# Fitting a minibinder to a charged helical face of an anti-sigma factor

The chemical problem at this site was that charged and oily side chains lay close together. The target, an anti-sigma factor from Actinomycetes (possibly a single domain of it), presented an acid-rich helix, nearby arginines and a hydrophobic patch. An 86-residue helical minibinder had to cover that surface without leaving buried charges unpaired.

Target sequence: MVSESDSSFGDLVELQVPASSAYLTVLRTTAARLAARIGFTLDEIEDLRIAVDEAGAMLLPLATTGATMHCSFQLHPDILDVVVSVPAAKTDLPSRDSFAWTVLSALAGEVHSRVEDGRVSIMLRKKRG

Starting binder: SKAEKALKKVLAKLSDENDQFVVLAAIRLLRKAMKDEKLRKRLLKSGELFVEAAERGETNKKEKLYVKLYKIIKPDLEEAQAAADN

Backbone model:
């Protein structure tokens, strides 16, 4: 019988929190639990926790008043995809050469942003290594 | 490393959870950059640009914290880069 780590293929976990720094811990705790389920190392889990927190923190200043922050976690074999998004009044994310983007890329590996339909999203991809 | 010890002292003095996570990120980046020359070079480049922006007054409060932490880690990164170049 294949282990439970293989059975996590395709699962999607979604959550919504108020767009406030007080709730970033919910995002990073969830990310850590899901990464552990996939079998990420403790170092990879710590990196992902910090990357998810930074992604959320980058979006908070852009969010409309009273906004809800949406976060999705797509599980793949050896990969966790995280999308954090807010409805945004402003779309002025730091440039891709910024220190903040360097931090995200170093800890998450692949990082992208998108502005679409009044939302700003940051998408992180972390691979098991 | 001297930088890691300094960052841990900063972390121990902070009570704001968001500031604590910025310092944790700096510690993780330092550890990774000590082992990864490509990352080290990127951090030195982007960090210097960030310092220049701060000197022009083009940074907010959170970004000023990042600059302070970068200045703490920079000497260890430069030492590691110099050793790798030899």
């Amino acid at each position: 019988m294949v282990s439970e780590s293989d059975s996590s293929f395709g699962d999607l976990v979604e959550l919504q929190v108020p767009a406030s720094s007080a709730y970033l811990t919910v995002l990073r705790t969830t990310a850590a639990r899901l990464a552990a389920r996939i079998g990420f190392t403790l170092d990879e889990i710590e990196d992902l926790r910090i990357a998810v927190d930074e992604a959320g923190a980058m979006l908070l200043p852009l969010a409309t008043t009273g906004a809800t922050m949406h976060c999705s976690f797509q599980l793949h074999p050896d990969i966790l995809d995280v999308v954090v998004s807010v409805p945004a009044a402003k779309t002025d994310l730091p440039s891709r050469d910024s220190f903040a983007w360097t931090v995200l890329s170093a800890l998450a590996g692949e990082v992208h942003s998108r502005v679409e339909d009044g939302r700003v999203s940051i998408m992180l991809r972390k691979k098991r290594g | 490393s001297k930088a890691e010890k300094a960052l841990k002292k900063v972390l121990a003095k902070l009570s704001d959870e968001n500031d604590q996570f910025v310092v944790l990120a700096a510690i993780r980046l330092l550890r990774k950059a000590m082992k990864d020359e490509k990352l080290r070079k990127r951090l030195l480049k982007s960090g210097e640009l960030f310092v220049e922006a701060a000197e022009r007054g083009e940074t907010n409060k959170k970004e000023k914290l990042y600059v302070k932490l970068y200045k703490i880690i920079k000497p260890d990164l430069e030492e590691a880069q110099a050793a790798a170049d030899n």

Nothing was tested at the bench, so all structures and effects on binding are computed predictions. Each step was made from, and compared with, the best design so far, called the incumbent.

## Step 1: Phenylalanine 21 to methionine, serine 46 to threonine

Binder Phe21, on helix 2, lay against target Arg28, Arg49, Ile50 and Asp53, while binder Ser46, on helix 3, hydrogen-bonded to target Thr102. The variant showed greatly reduced predicted binding. No reliable complex emerged, so contacts could not say which change was responsible.

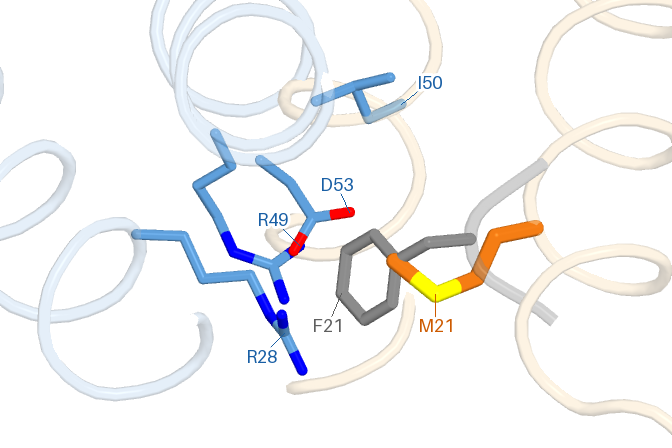
Phenylalanine 21 to methionine, overlaid on the earlier pose, with the old side chain gray, the new one orange, and target Arg28, Arg49, Ile50 and Asp53 blue. These views use one predicted model apiece and draw its polar contacts as dashes; the description keeps to bonds found in a majority of the models.

## Step 2: Glutamate 17 to arginine, lysine 32 to methionine

On binder helix 2, Glu17 formed a salt bridge with target Arg28, and Lys32 formed one with target Asp47 while touching Leu107. This variant was predicted to be a weaker binder than the incumbent. Its placement was uncertain, but each change removed a complementary charge, and either could have hurt.

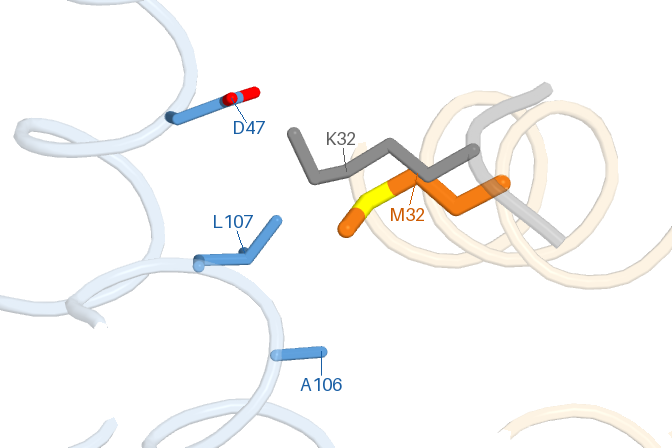
Lysine 32 to methionine, with target Asp47, Ala106 and Leu107.

## Step 3: Phenylalanine 21 to arginine, arginine 28 to glutamate

Binder Phe21 touched target Ile50 and its charged neighbours. The binder's own Arg28, on helix 2, paired with target Asp43 and Asp47 and lay along Glu46 and Ile50. The computed verdict was probably a much worse binder. It had no dependable pose, plausibly because the changes put an arginine near arginines and an acid among acids.

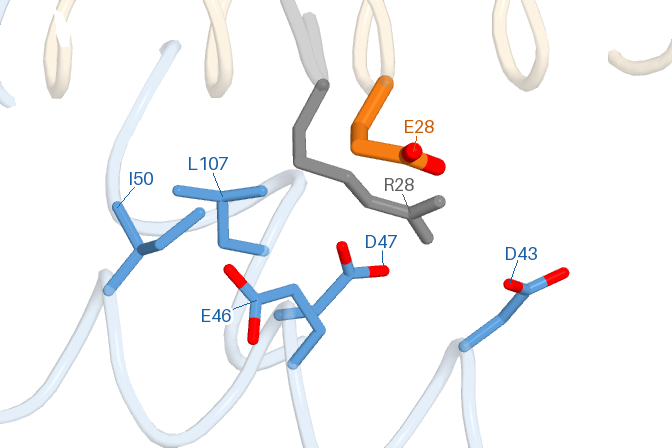
Binder arginine 28 to glutamate, with target Asp43, Glu46, Asp47, Ile50 and Leu107.

## Step 4: Lysine 32 to proline

Binder Lys32 bridged to target Asp47 and leaned on Leu107. The proline variant showed reduced binding in the prediction. Pro32 made no lasting contact, and a new salt bridge from binder Lys45 to target Asp97 did not compensate. The lost charge pair was a likely cause, and proline may also have strained helix 2.

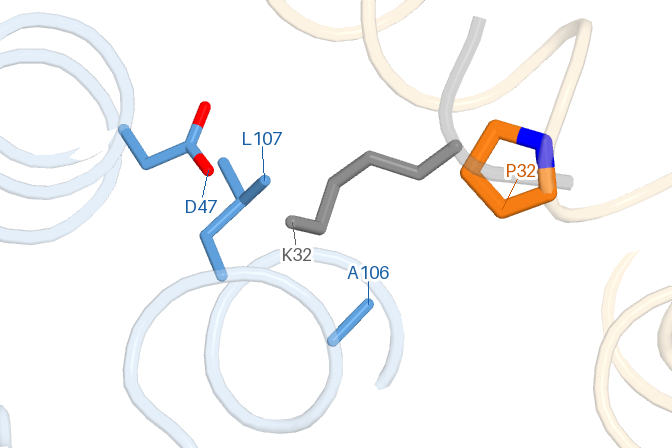
Lysine 32 to proline, with target Asp47, Ala106 and Leu107.

## Step 5: Phenylalanine 21 to methionine

The incumbent was still the starting design, its Phe21 set among target Arg28, Arg49, Ile50 and Asp53. The methionine variant was modelled as a far stronger binder and became the incumbent.

Met21 kept the same neighbours. Binder Arg28 gained contact with target Leu107, while binder Tyr66 lost its hydrogen bond to target Glu54. A flexible chain probably fitted this spot more easily than a rigid ring. The result also implicated Thr46 in step 1, at least alongside Met21.

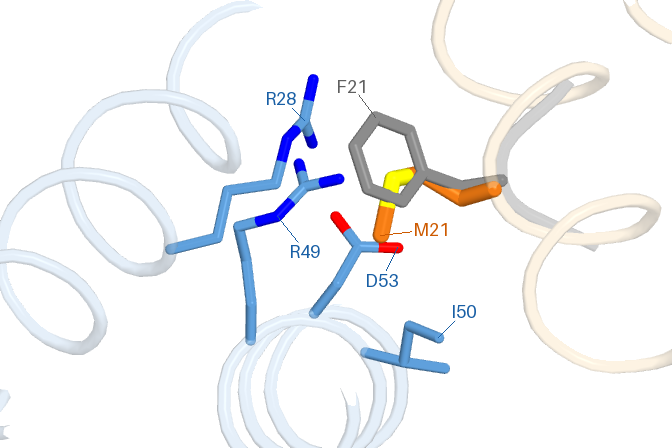
Phenylalanine 21 to methionine, with target Arg28, Arg49, Ile50 and Asp53.

## Step 6: Glutamate 17 to arginine

Binder Glu17 was paired with target Arg28. The prediction marked this change as probably much worse for binding. Arg17 now sat close to that same positive side chain. Swapping attraction for repulsion likely outweighed gains elsewhere, including a hydrogen bond from binder Asn18 to target Ser21.

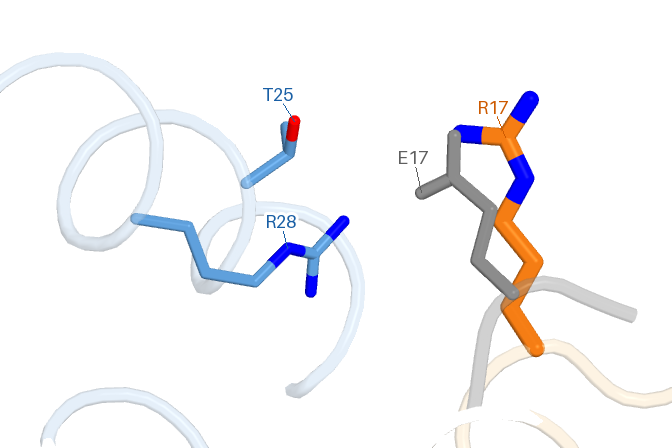
Glutamate 17 to arginine, with target Thr25 and Arg28.

## Step 7: Leucine 43 to threonine, lysine 62 to arginine

In the incumbent, Leu43 on helix 3 only grazed target Thr102, and Lys62 on helix 4 paired with target Glu54 and touched Phe99. The variant showed improved predicted binding, and both changes were carried forward.

Binder Thr43 rested on target Phe99, while binder Arg62 bridged to both target Asp53 and Glu54 and touched Ala57. Binder Leu29 also reached target Phe99, and binder Arg42 and Ser46 engaged target Thr102. Arginine's broad charged group may have suited the adjacent acids, though neither change was tested alone.

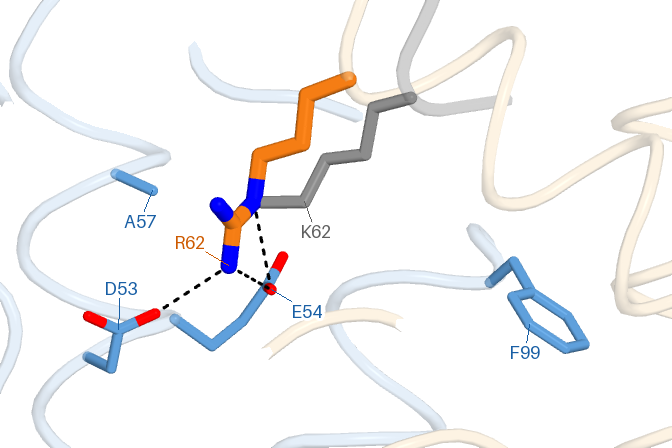
Lysine 62 to arginine, with target Asp53, Glu54, Ala57 and Phe99.

## Step 8: Methionine 21 to valine, phenylalanine 50 to leucine

Binder Met21 contacted target Arg28, Arg49, Ile50 and Asp53, and binder Phe50, on helix 3, met target Phe99. This variant was expected to be a stronger binder than the incumbent and replaced it.

Val21 kept all those partners except target Arg49, and Leu50 still met target Phe99, although binder Thr43 no longer did. Binder Asn18 gained a hydrogen bond to target Arg28, and binder Leu29 reached target Thr102. Smaller hydrophobic side chains may have let the helices settle better, but the credit could not be divided.

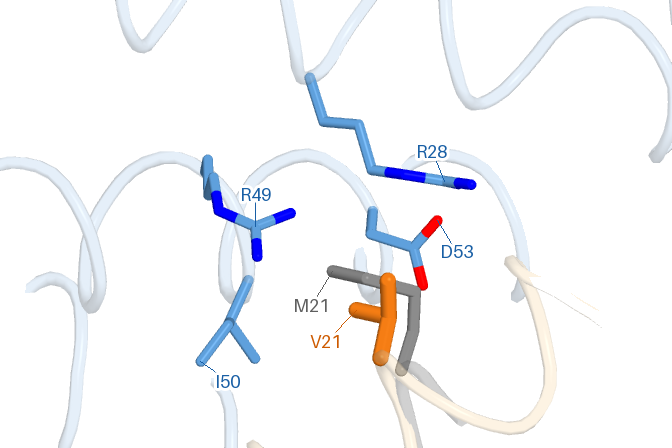
Methionine 21 to valine, with target Arg28, Arg49, Ile50 and Asp53.

## Step 9: Asparagine 18 to aspartate, leucine 29 to aspartate

On binder helix 2, Asn18 hydrogen-bonded to target Arg28 and the Ser21 backbone, and Leu29 covered target Phe99 and Thr102. The calculation indicated a probable large loss of binding. No trustworthy pose resulted. Forcing a carboxylate against the hydrophobic patch seemed the likelier cost, though Asp18 could have contributed.

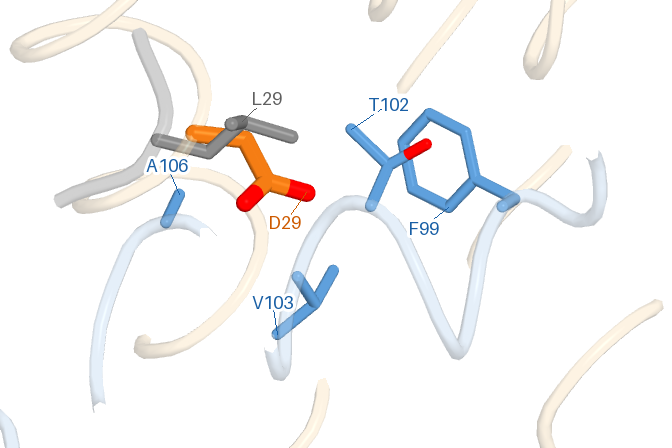
Leucine 29 to aspartate, overlaid on the earlier pose, with target Phe99, Thr102, Val103 and Ala106.

## Step 10: Arginine 42 to serine, tyrosine 66 to lysine

Binder Arg42, on helix 3, hydrogen-bonded to target Thr102 and the Arg96 backbone. Binder Tyr66, on helix 4, hydrogen-bonded to target Glu54 and lay against Phe99 and Val103. The variant showed sharply reduced binding in the model and could not be placed with confidence. Serine was presumably too short to replace arginine, and lysine lacked the ring's flat surface.

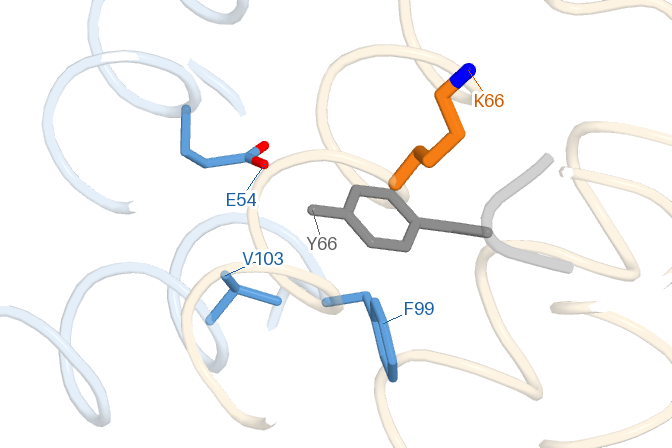
Tyrosine 66 to lysine, overlaid on the earlier pose, with target Glu54, Phe99 and Val103.

## Step 11: Glutamate 17 to proline

Binder Glu17 now hydrogen-bonded to target Thr25 as well as pairing with target Arg28. The proline variant was predicted to be a far weaker binder than the incumbent. Pro17 held no stable contact. Together with step 6, this suggested that the acid itself mattered, although proline could also have altered the backbone.

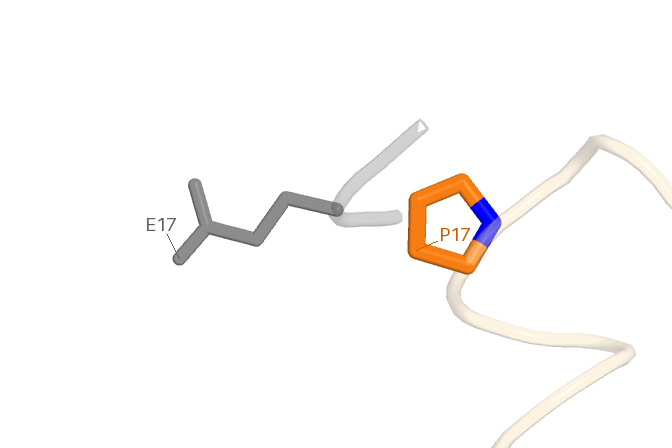
Glutamate 17 to proline, with the old binder overlaid on the new pose and no target residue near enough to draw.

## Step 12: Leucine 24 to glutamine, tyrosine 70 to glutamate

Binder Leu24, on helix 2, just brushed target Glu46, Arg49 and Ile50, while binder Tyr70, on helix 4, leaned on target Phe99. By prediction this was probably a neutral pair of changes, and the incumbent stayed. Gln24 hydrogen-bonded to target Arg49, and Glu70 scarcely reached target Phe99. Either both positions were tolerant or a gain offset a loss.

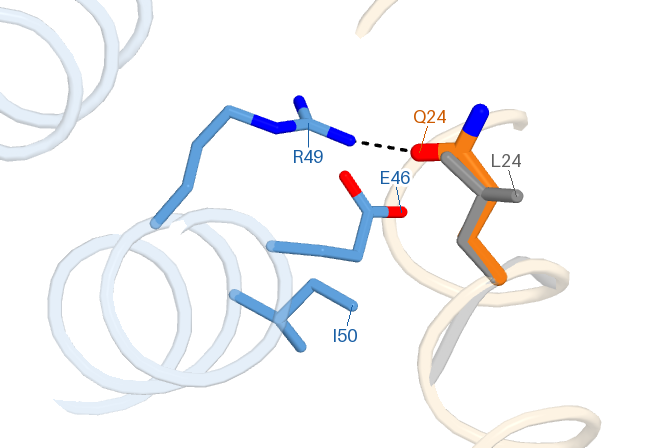
Leucine 24 to glutamine, with target Glu46, Arg49 and Ile50.

## Step 13: Lysine 32 to leucine, tyrosine 66 to arginine

Binder Lys32 paired with target Asp47 and touched Ala106 and Leu107, and binder Tyr66 spanned target Glu54, Phe99 and Val103. The variant showed much lower computed binding. Its pose was unresolved, and losing the salt bridge, the aromatic packing or both could have been the reason.

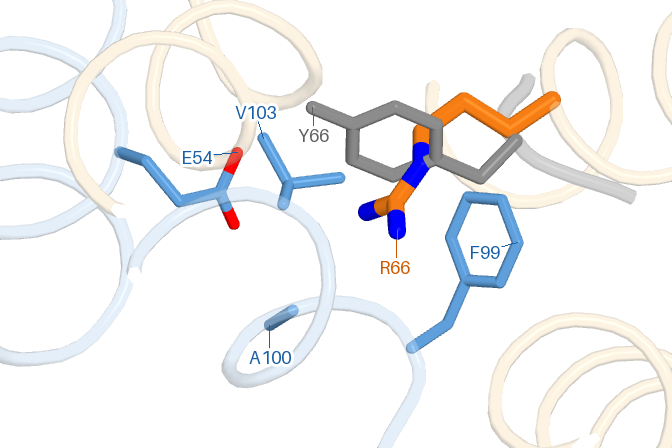
Tyrosine 66 to arginine, overlaid on the earlier pose, with target Glu54, Phe99, Ala100 and Val103.

## Step 14: Valine 21 to methionine, tyrosine 66 to arginine

Binder Val21 sat against target Arg28, Ile50 and Asp53, and binder Tyr66 against target Glu54, Phe99 and Val103. This variant was modelled as a far weaker binder than the incumbent, with no convincing complex. Methionine had served at position 21 before, so suspicion fell on Arg66, whose charge probably could not replace a ring lying on hydrophobic residues.

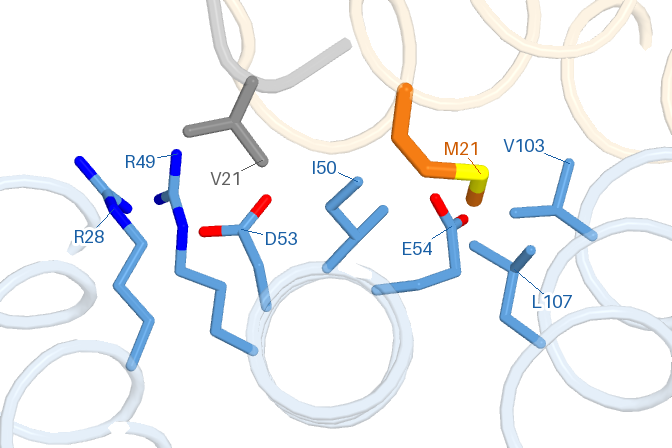
Valine 21 to methionine, overlaid on the earlier pose, with target residues including Arg28, Arg49, Ile50 and Asp53.

## Step 15: Alanine 25 to lysine

Binder Ala25, on helix 2, made only glancing contact with target Ile50 and Val103. The predicted result was probably a worse binder. Lys25 pressed against both residues and formed salt bridges with target Asp53 and Glu54, but binder Leu29, Lys32 and Arg62 lost packing against target Thr102, Leu107 and Glu54, respectively. The longer side chain may have wedged the surfaces apart.

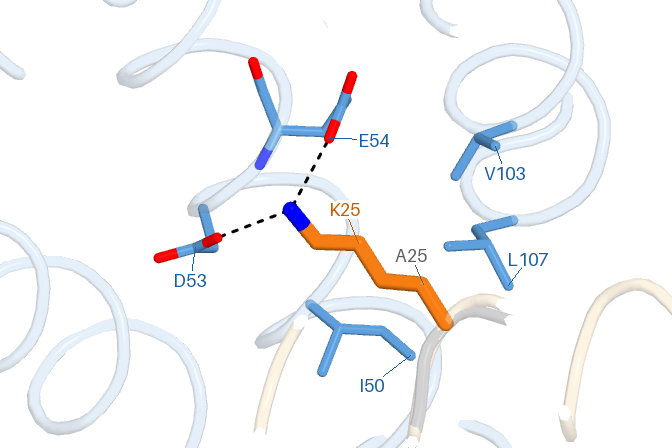
Alanine 25 to lysine, with target Ile50, Asp53, Glu54, Val103 and Leu107.

## Step 16: Alanine 12 to arginine, asparagine 18 to glutamate

Binder Ala12, on helix 1, had no persistent target contact, while binder Asn18 hydrogen-bonded to target Ser21 and Arg28. The variant showed essentially unchanged predicted binding and was not kept. Arg12 also found no partner, and Glu18 only skimmed target Ser21, suggesting that the asparagine's hydrogen bonds were dispensable.

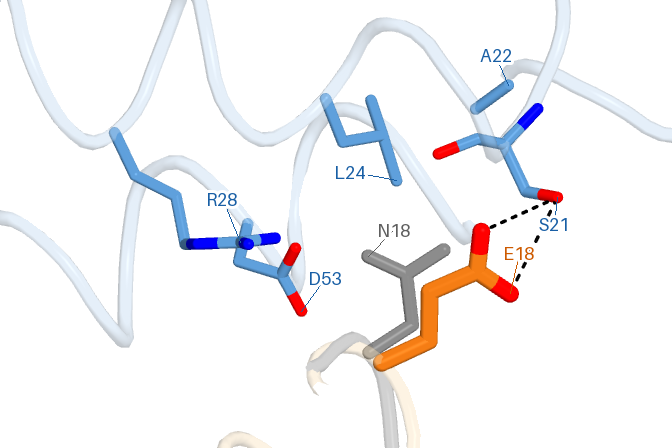
Asparagine 18 to glutamate, with target Ser21, Ala22, Leu24, Arg28 and Asp53.

## Step 17: Arginine 28 to glutamine, serine 46 to isoleucine

Binder Arg28 bridged target Asp43 and Asp47. Binder Ser46 nestled against target Ser98 and Phe99 and hydrogen-bonded to Thr102. The variant was expected to be a far weaker binder than the incumbent, and its placement was unreliable. Glutamine removed the charge and isoleucine may have crowded a snug position, but their effects were not separated.

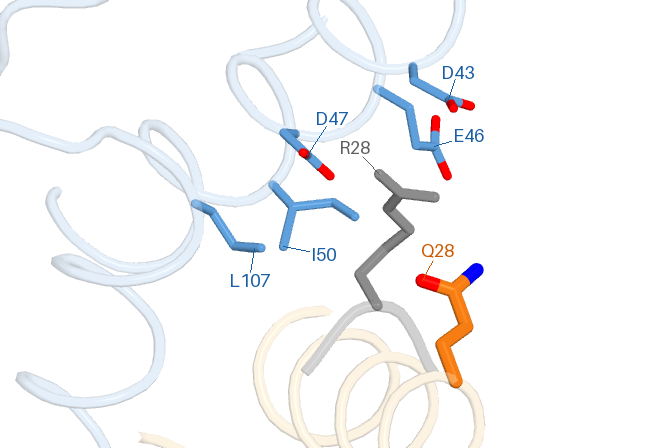
Binder arginine 28 to glutamine, overlaid on the earlier pose, with target Asp43, Glu46, Asp47, Ile50 and Leu107.

## The resulting design

The best design overall came from step 8 and was predicted to bind far better than the start, with a confidently modelled interface. It differed from the start at Val21, Thr43, Leu50 and Arg62.

Final binder: SKAEKALKKVLAKLSDENDQVVVLAAIRLLRKAMKDEKLRKRTLKSGELLVEAAERGETNKREKLYVKLYKIIKPDLEEAQAAADN

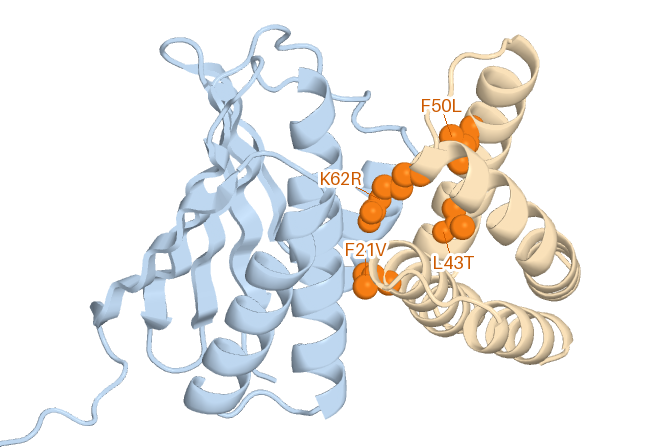
The final complex, with the target pale blue, the binder pale orange and side chains that differ from the start as orange spheres.

## What this target wanted from a binder

The predictions favored locally matched charges. An acid at binder position 17 faced target Arg28, binder Arg28 and Lys32 served the target's Asp43 and Asp47 patch, and binder Arg62 spanned target Asp53 and Glu54. Single changes supported positions 17 and 32, whereas the evidence for 28 and 62 came from paired changes.

They also favored modestly sized hydrophobic side chains: methionine or valine at binder position 21 against target Ile50, and alanine over lysine at 25. Around target Phe99 and Thr102, the preferred binder had leucines at 29 and 50, arginine at 42, a small serine at 46 and tyrosine at 66, although none of these was varied alone. Binder positions 12, 18, 24 and 70 appeared more forgiving.

The predictions argued against like charges facing each other, prolines at contact positions in helix 2, and charged replacements for binder Leu29 or Tyr66. They also discouraged extra bulk where the helices met closely, even when it brought new salt bridges.